Q: The target is the tRNA threonylcarbamoyladenosine biosynthesis protein TsaE from Elusimicrobiota.

Target sequence: MKTAEIASHSREETLALAGRFARALKGGEIVFLRGPIGAGKTVFVKGVAAALGLKSSPTSASFSLMKEYKNKHCRLFHIDLFRLEEGEVFNLGFEEMLEDDKAIILAEWPDPIRHMLPEDRLEMDFILQEGDDRVIALKSFGRVSDALLEALCKAAN

Starting minibinder: QLDKEYFRYLAFFLFAINPEILKEMANLLFGGEPIDLDDVLGYDDDDDDDEKFNRFVDLVEKVADKMYEKYKSDDDDDQ

The predicted pose of the binder on its target:
């Protein structure tokens, strides 16, 4: 397990981090995003998707808790379980996502599905400071996430 | 040697740092439909308009394409 902290003082810095993150991805990474509403988690996810050139998929049978971004080469799933009501049952969409070992998974509030996911993951905790300031605490739990964390830290200056 | 993927990252970074460049380039490349970064990547809209986001992605790709084509034409020695 490796750890690091990255400061962000604005939406622009959070998006810059998202761009660096996107450049470091190779496919199959799993990232857990923690932090309160408004901390920048969704901004980060959208930034990563845009930097990878991934379009939001219009959903006809959408799970309200899962959004897919994709192009010809890459699929990224954004799971947000903050609004999961007690007793709500996940539908079949999670199994399809888990079968694609090249898909990138960014999960907010992952605790309800943690047992379905591999141990190798990067955890990002968005810690509010004053105003637009954030500290983003990183923890890696395997070789894939370790490499991602190291790439982010080298690019951070 | 730089590839097209690098120029997508560069175009994205340019817009992330300076949203006013986004508005100017949207006018130049799409014929005047503005793209406001707050509508696409704002904190307040978890359920953002997918069409606006996808237009932003398309703009990033168009700018990246033009940067890449200029790079290729200016540098015949790319190895």
């Amino acid at each position: 397990m490796k750890t690091a902290e990255i400061a962000s003082h604005s939406r622009e810095e959070t998006l810059a981090l998202a761009g660096r993150f996107a450049r470091a991805l190779k496919g199959g990474e799993i990232v857990f995003l923690r932090g309160p509403i408004g901390a920048g988690k969704t901004v980060f996810v959208k930034g990563v998707a845009a930097a990878l050139g991934l379009k939001s998929s219009p959903t006809s049978a959408s799970f309200s808790l899962m959004k897919e971004y994709k192009n010809k080469h890459c699929r990224l799933f954004h799971i947000d379980l903050f609004r999961l009501e007690e007793g709500e049952v996940f539908n079949l969409g999670f199994e399809e996502m888990l079968e694609d070992d090249k898909a990138i998974i960014l999960a907010e509030w992952p605790d309800p599905i943690r047992h379905m996911l591999p141990e190798d993951r990067l955890e990002m905790d968005f810690i509010l400071q004053e105003g637009d300031d954030r500290v983003i605490a990183l923890k890696s739990f395997g070789r894939v996430s370790d490499a991602l964390l190291e790439a982010l830290c080298k690019a951070a200056n | 040697q730089l590839d097209k993927e690098y120029f997508r990252y560069l175009a994205f970074f340019l817009f992330a740092i300076n949203p006013e460049i986004l508005k100017e380039m949207a006018n130049l490349l799409f014929g005047g439909e503005p793209i406001d970064l707050d509508d696409v990547l704002g904190y307040d809209d978890d359920d953002d308009d997918d069409e606006k986001f996808n237009r932003f992605v398309d703009l990033v790709e168009k700018v990246a394409d033009k940067m890449y084509e200029k790079y290729k034409s200016d540098d015949d020695d790319d190895q």

A: Every structure and binding outcome discussed here is a computed prediction, and none is an experimental measurement.

Q: What happens with the binder swaps D38E and F53W?

A: The mutant comes out behind the starting design in the prediction. In helix 3, E38 keeps the salt bridge to target R11. In helix 4, W53 retains the phenylalanine's contacts with target K46, A49, A50 and Y69, adding K55 and a hydrogen bond to the L54 backbone. Binder R8, F12 and L37 each lose a contact, so the larger ring may disturb the fit elsewhere.

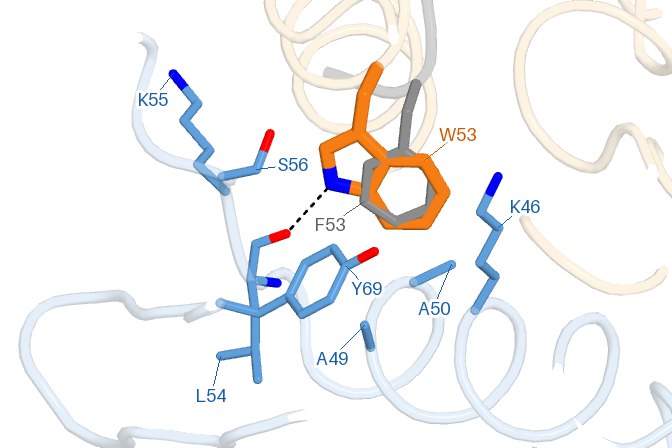
F53W is shown with the old side chain gray, the new one orange and target residues, including K46, L54 and Y69, blue. Dashes in these pictures mark polar contacts in a single prediction; the discussion ignores those that don't recur across predictions.

Q: How about Y9F with P34D?

A: This one comes out about level, so neither swap is kept. In helix 1, Y9 rests against target R23, while F9, lacking the hydroxyl, also reaches A22 and A51. Loop position 34 makes no lasting contact either way.

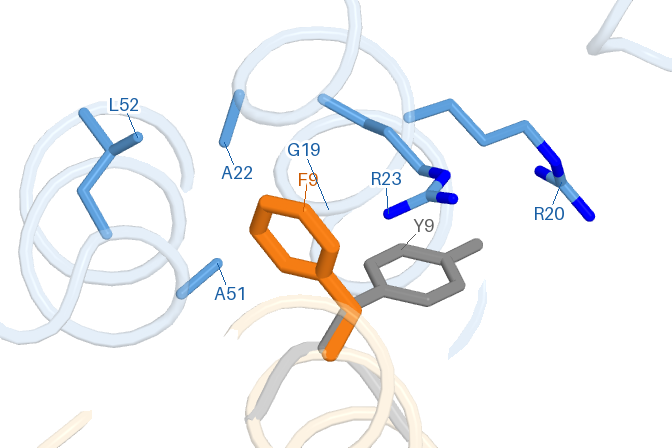
Y9F is shown beside target A22, R23 and A51.

Q: And Y9Q, V40M, D46W and D48W together?

A: The prediction puts them behind. Q9 still meets target R23, and M40 has no stable contact. In the loop, W46 lies against target L15, T42, V43 and K46, but W48 trades a salt bridge to K46 for a backbone hydrogen bond. That lost charge pair, with contacts lost by binder R8, F13 and L37, may outweigh the new packing.

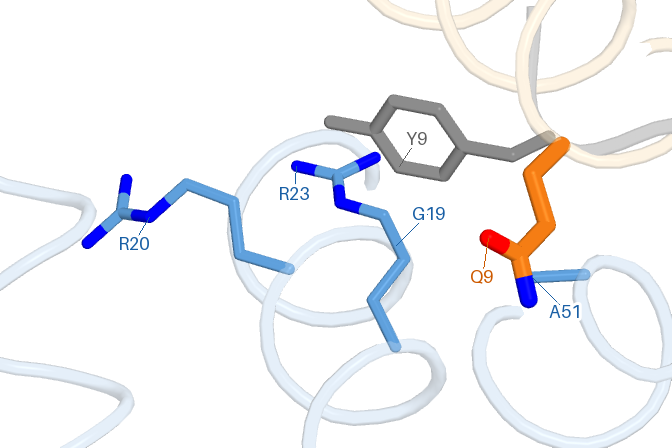
Y9Q appears with target G19, R23 and A51.

Q: What do R8W and D58L do?

A: They come out far behind. In helix 1, R8 touches target L52 and hydrogen-bonds to its backbone, whereas W8 finds no steady partner. In helix 4, D58 forms a salt bridge with target K55, which the uncharged leucine only grazes. Either lost polar link could matter.

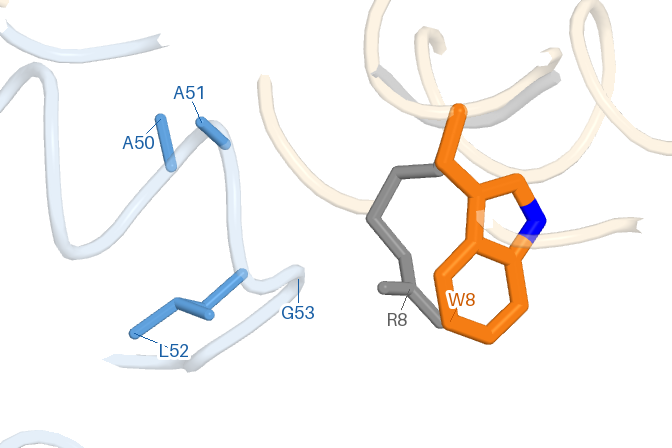
R8W is drawn near target L52 and G53.

Q: What if R8W comes with L41V instead?

A: That mutant falls behind the starting design. Here W8 hydrogen-bonds to the backbone of target A50 and A51 rather than L52. In helix 3, the shorter V41 gives up target L15, keeps K46, and adds V43 and a backbone hydrogen bond to R11. The new contacts apparently do not make up for the old.

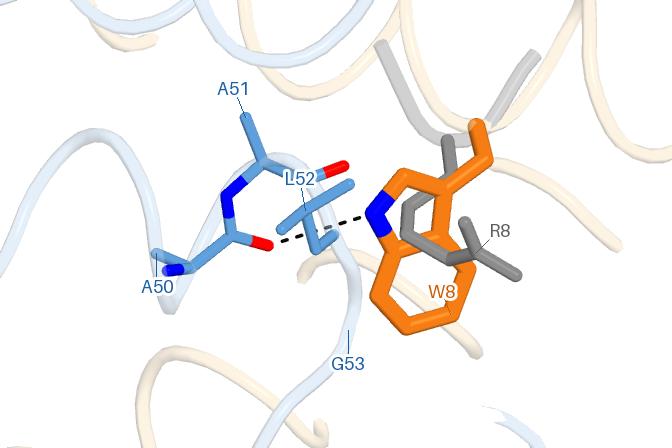
R8W is shown with target A50, A51 and G53.

Q: How do R8Q, A16K, L37M and N54D fare?

A: They land far behind, with no reliable binding pose. The original residues meet target L52, L15, R11 and the K55–S56 stretch, respectively. A charged lysine beside the hydrophobic target L15 is one plausible problem, but the four swaps cannot be separated.

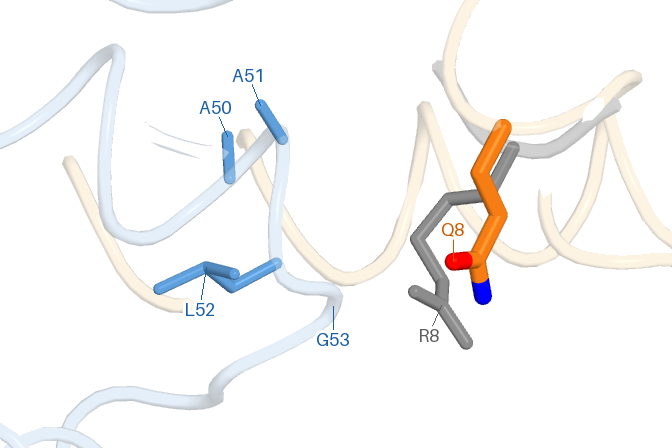
R8Q is overlaid on the earlier design's pose, near target L52 and G53.

Q: What about G42H and V57W?

A: The pair comes out far behind, and the binder cannot be placed with confidence. G42 only skims the target, but V57 in helix 4 nestles against target A50, G53, L54 and K55. Tryptophan may be too bulky there.

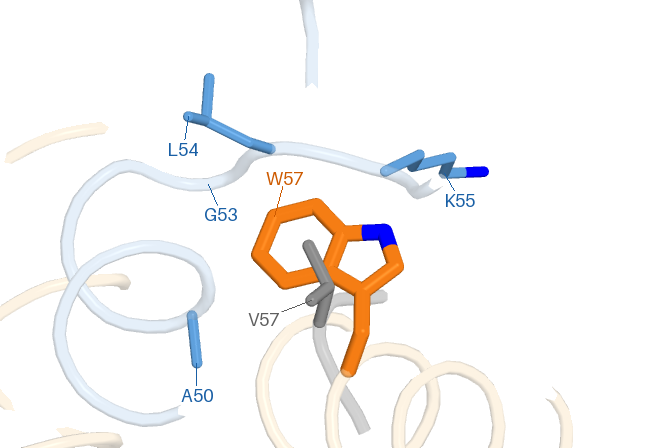
V57W appears among target A50, G53, L54 and K55.

Q: And D45T with F53I?

A: Far behind in the prediction. The broad contact of F53 shrinks to glancing touches from I53 on target K46, A50 and S56, suggesting that a branched side chain cannot replace the flat ring. Loop position 45 stays marginal, binder D49 gains a salt bridge to target K46, and binder L37 leaves target R11.

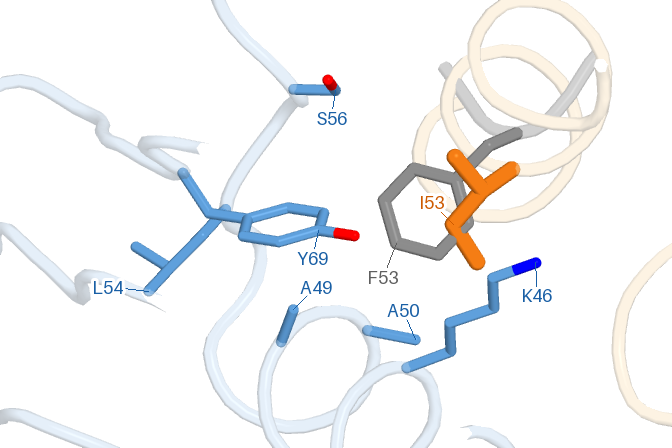
F53I is drawn with target K46, A49, A50 and Y69.

Q: Where do R8E and L41H end up?

A: They end up behind. Neither new side chain holds a contact, so the links from R8 to target L52 and from L41 to target L15 and K46 disappear. Binder D38 also loses its salt bridge. Glutamate cannot donate hydrogen bonds as arginine does, which may be part of the cost.

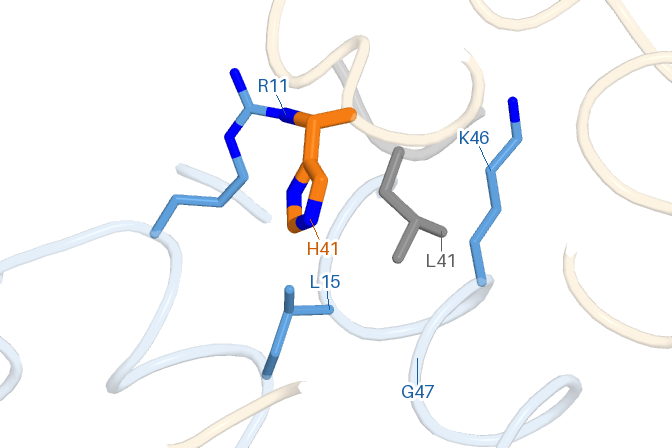
L41H is shown near target R11, L15 and K46.

Q: What comes of L37Q and V57Y?

A: This mutant trails far behind, without a dependable pose. It changes both the helix 3 leucine that leans on target R11 and the valine beside target G53. Both mutants with a large ring at 57 fare badly, hinting at limited room, though each carries a second swap.

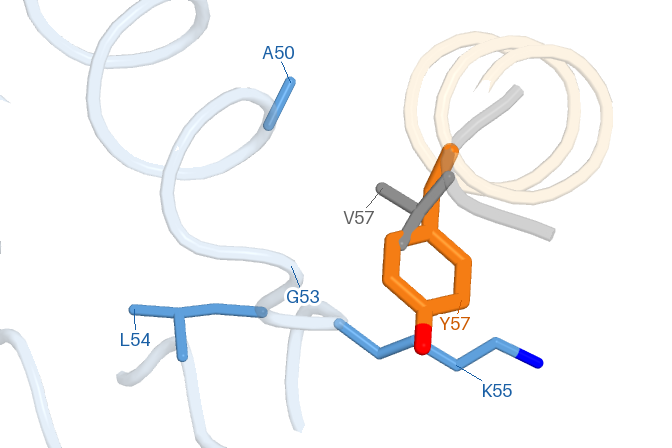
V57Y appears beside target A50, G53 and K55.

Q: How about A16F and D50L?

A: The prediction leaves them far behind and settles on no pose. In helix 1, A16 sits against target L15, where a ring might crowd. In helix 4, D50 hydrogen-bonds to target S56 and pairs with K67, and a leucine side chain can do neither.

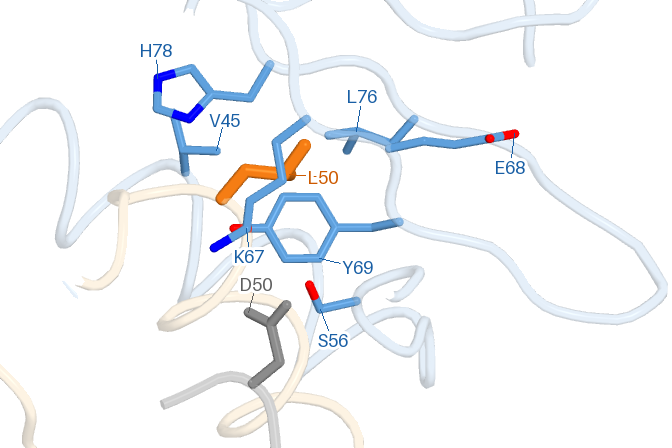
D50L is laid onto the earlier design's pose, by target S56, K67 and Y69.

Q: And L37V with N54Y?

A: They also come out far behind, with the binder's placement uncertain. In helix 4, N54 lies against target K55 and hydrogen-bonds to the S56 backbone, a short-range bond that tyrosine probably cannot reproduce. Shortening L37 beside target R11 could contribute too.

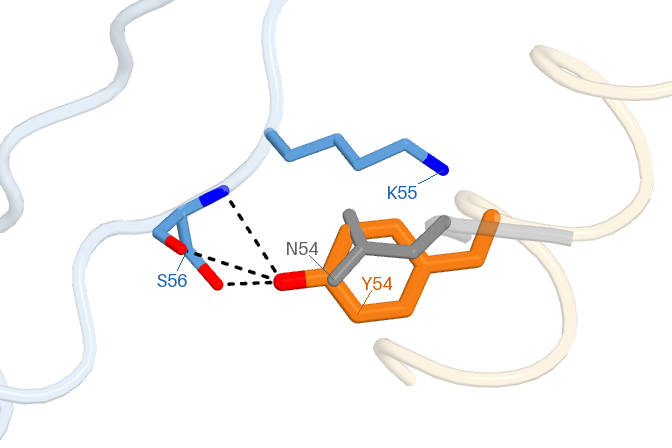
N54Y is drawn with target K55 and S56.

Q: What do R8I, D38W, F53S and E61T give?

A: A mutant far behind, with no trustworthy pose. The swaps remove the side chains that bond to target L52 and R11, along with the ring covering A49, A50 and Y69. E61 only brushes target G53, so the other three are likelier causes.

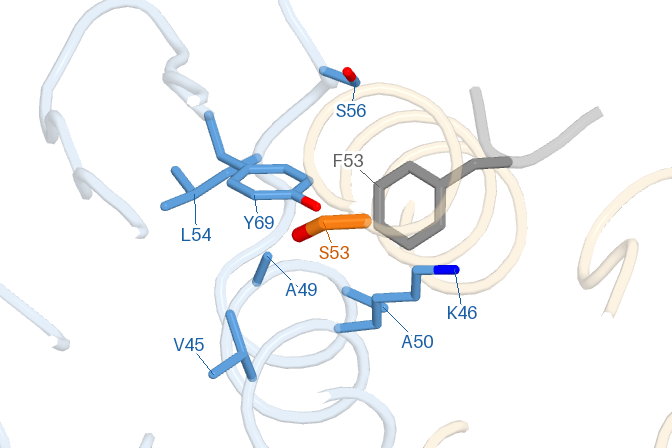
F53S is overlaid on the earlier design's pose, near target K46, A50 and Y69.

Q: What about V40E and D58Y?

A: These come out behind, and the starting design remains the best design so far. V40 hardly reaches target K46, and E40 makes no lasting contact. Y58 loses the salt bridge to target K55 and gains nothing. As with D58L, the result suggests that this lysine prefers an acidic partner.

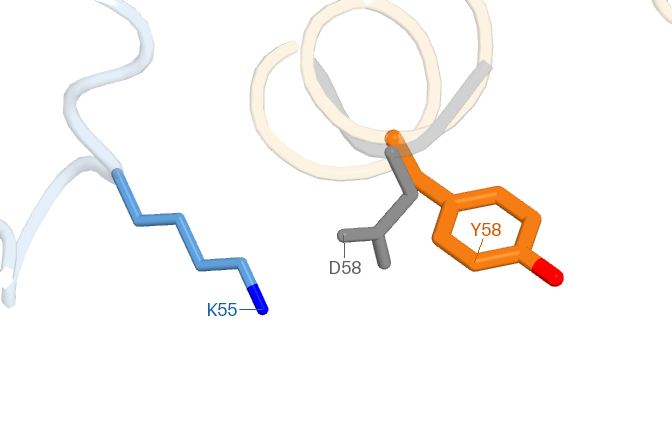
D58Y is shown beside target K55.

Q: How do F12Q, A16Y, D45E and F53L do?

A: They fall far behind, and no pose is convincing. F12 in helix 1 normally spans target L15, G19, G47, A50 and A51, a nonpolar surface poorly suited to glutamine. Enlarging A16 and removing the F53 ring may add to the damage, while D45E keeps the charge of a marginal residue.

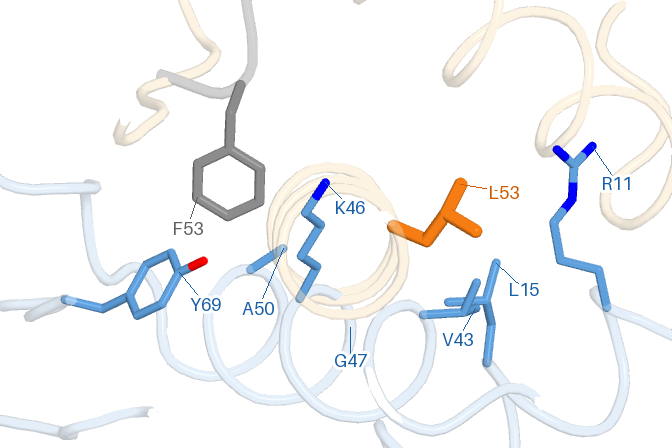
F53L is laid onto the earlier design's pose, with target K46, A50 and Y69.

Q: And D45F with E61Q?

A: This mutant comes out ahead in the prediction and becomes the best design so far. D45 only grazes target K46, but F45 settles onto L15, V43, K46 and G47. Q61 in helix 4 has no steady contact, so covering that largely nonpolar patch is the likelier cause, though it is not isolated.

The surrounding contacts change too. Binder D44 and D46 form salt bridges with target R11, which binder L37 and D38 release. Binder L41 leaves target L15, and binder D47 gains a backbone hydrogen bond to target K46.

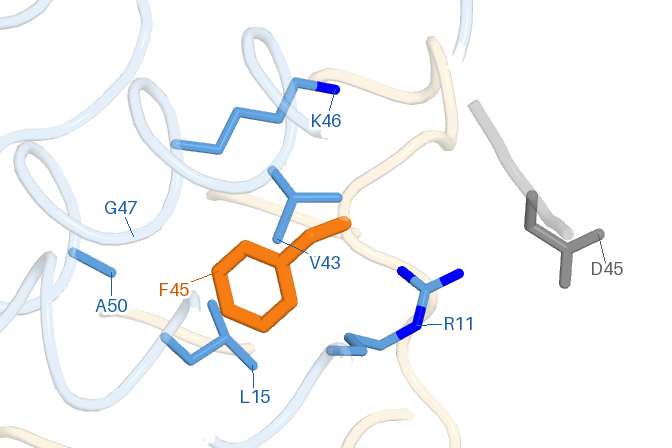
D45F is shown by target L15, V43, K46 and G47, with the old binder laid onto the new pose.

Q: On that design, what do E5Q, Y9F, G42A and D47S do?

A: They move it ahead, and all four are carried forward. Y9 here touches target A22, R23 and A51, and F9 adds L52. S47 keeps the backbone hydrogen bond to target K46, positions 5 and 42 have no stable contact before or after, and binder A16 gains target A16. Extra nonpolar packing may help, but Y9F came out level earlier alongside P34D, so the contacts do not settle the credit.

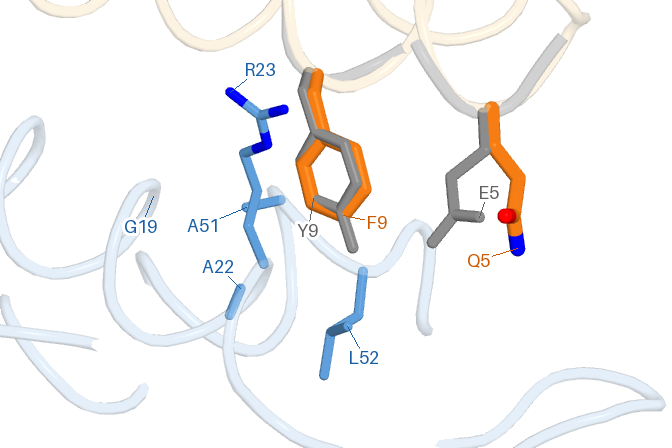
Y9F and E5Q appear with target A22, R23, A51 and L52.

Q: What happens with F12V and D50H?

A: The mutant comes out far behind the best design so far and lacks a reliable pose. Valine is probably too small to span the surface from target L15 to A51 as F12 does, and histidine lacks the negative charge that D50 offers target K67.

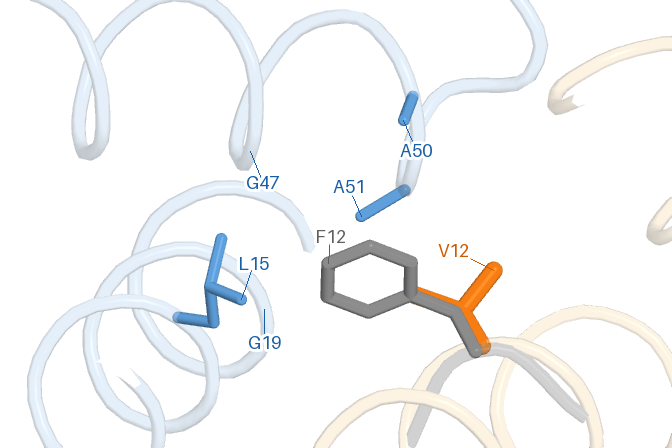
F12V is overlaid on the earlier design's pose, among target L15, G19, G47, A50 and A51.

Q: And F9Y, F13Q, F45D and S47D?

A: The prediction puts them far behind, so none is kept. The pose shifts: Y9 meets only target G19 and R23, Q13 loses a faint touch on target A16, and D47 has no steady contact. D45 merely skims target K46, giving up the patch under F45. Binder L37, D38 and L41 regain their original contacts, while Y43 and D44 lose polar links. This fits an important role for F45, without isolating it.

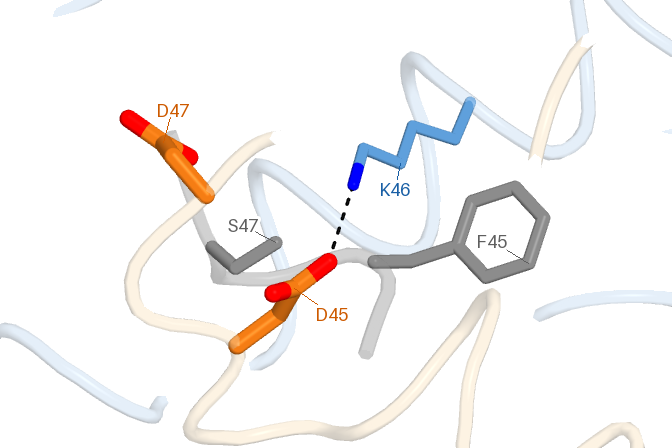
F45D and S47D are shown near target K46, with the old binder laid onto the new pose.

Q: Which design is best overall?

A: The one carrying E5Q, Y9F, G42A, D45F, D47S and E61Q, which comes out ahead of the start with a confidently predicted interface.

Its sequence: QLDKQYFRFLAFFLFAINPEILKEMANLLFGGEPIDLDDVLAYDFDSDDDEKFNRFVDLVQKVADKMYEKYKSDDDDDQ

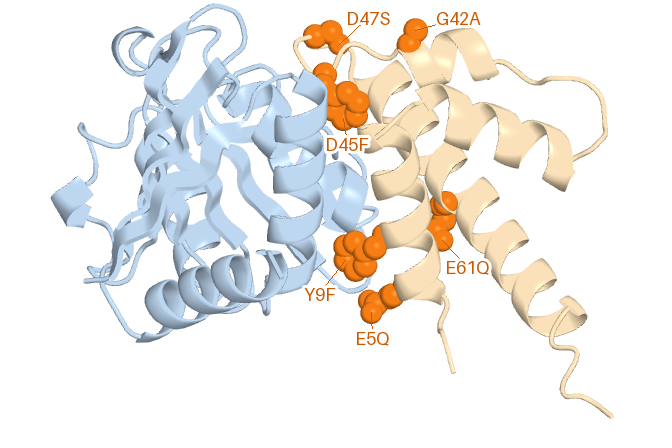
The whole final complex shows the target in pale blue, the binder in pale orange and the side chains that differ from the start as orange spheres.

Q: What does this target want from a binder?

A: The predictions favor phenylalanine rings laid over the target's helices, where glycines and alanines leave room for them. Binder F12 covers target L15, G19, G47, A50 and A51; F45 covers L15, V43, K46 and G47; and F53 covers K46, A49, A50 and Y69. Binder F9 and F56 extend this surface, while the compact A16 and V57 sit where space appears limited.

Around that core, they favor acids facing the target's positive charges: binder D44 and D46 for R11, D50 for K67, and D58 for K55. Binder R8 and N54 supply hydrogen bonds to the target backbone, at A51 and L52 and at S56, respectively.

They disfavor mutants that replace F12, F45 or F53, put bulky side chains at 16 or 57, or give up the polar groups at 8, 50, 54 or 58. Extra contacts alone do not ensure better predicted binding, especially when established ones are lost. Since every mutant combines swaps, each of these preferences is an inference from the overall pattern.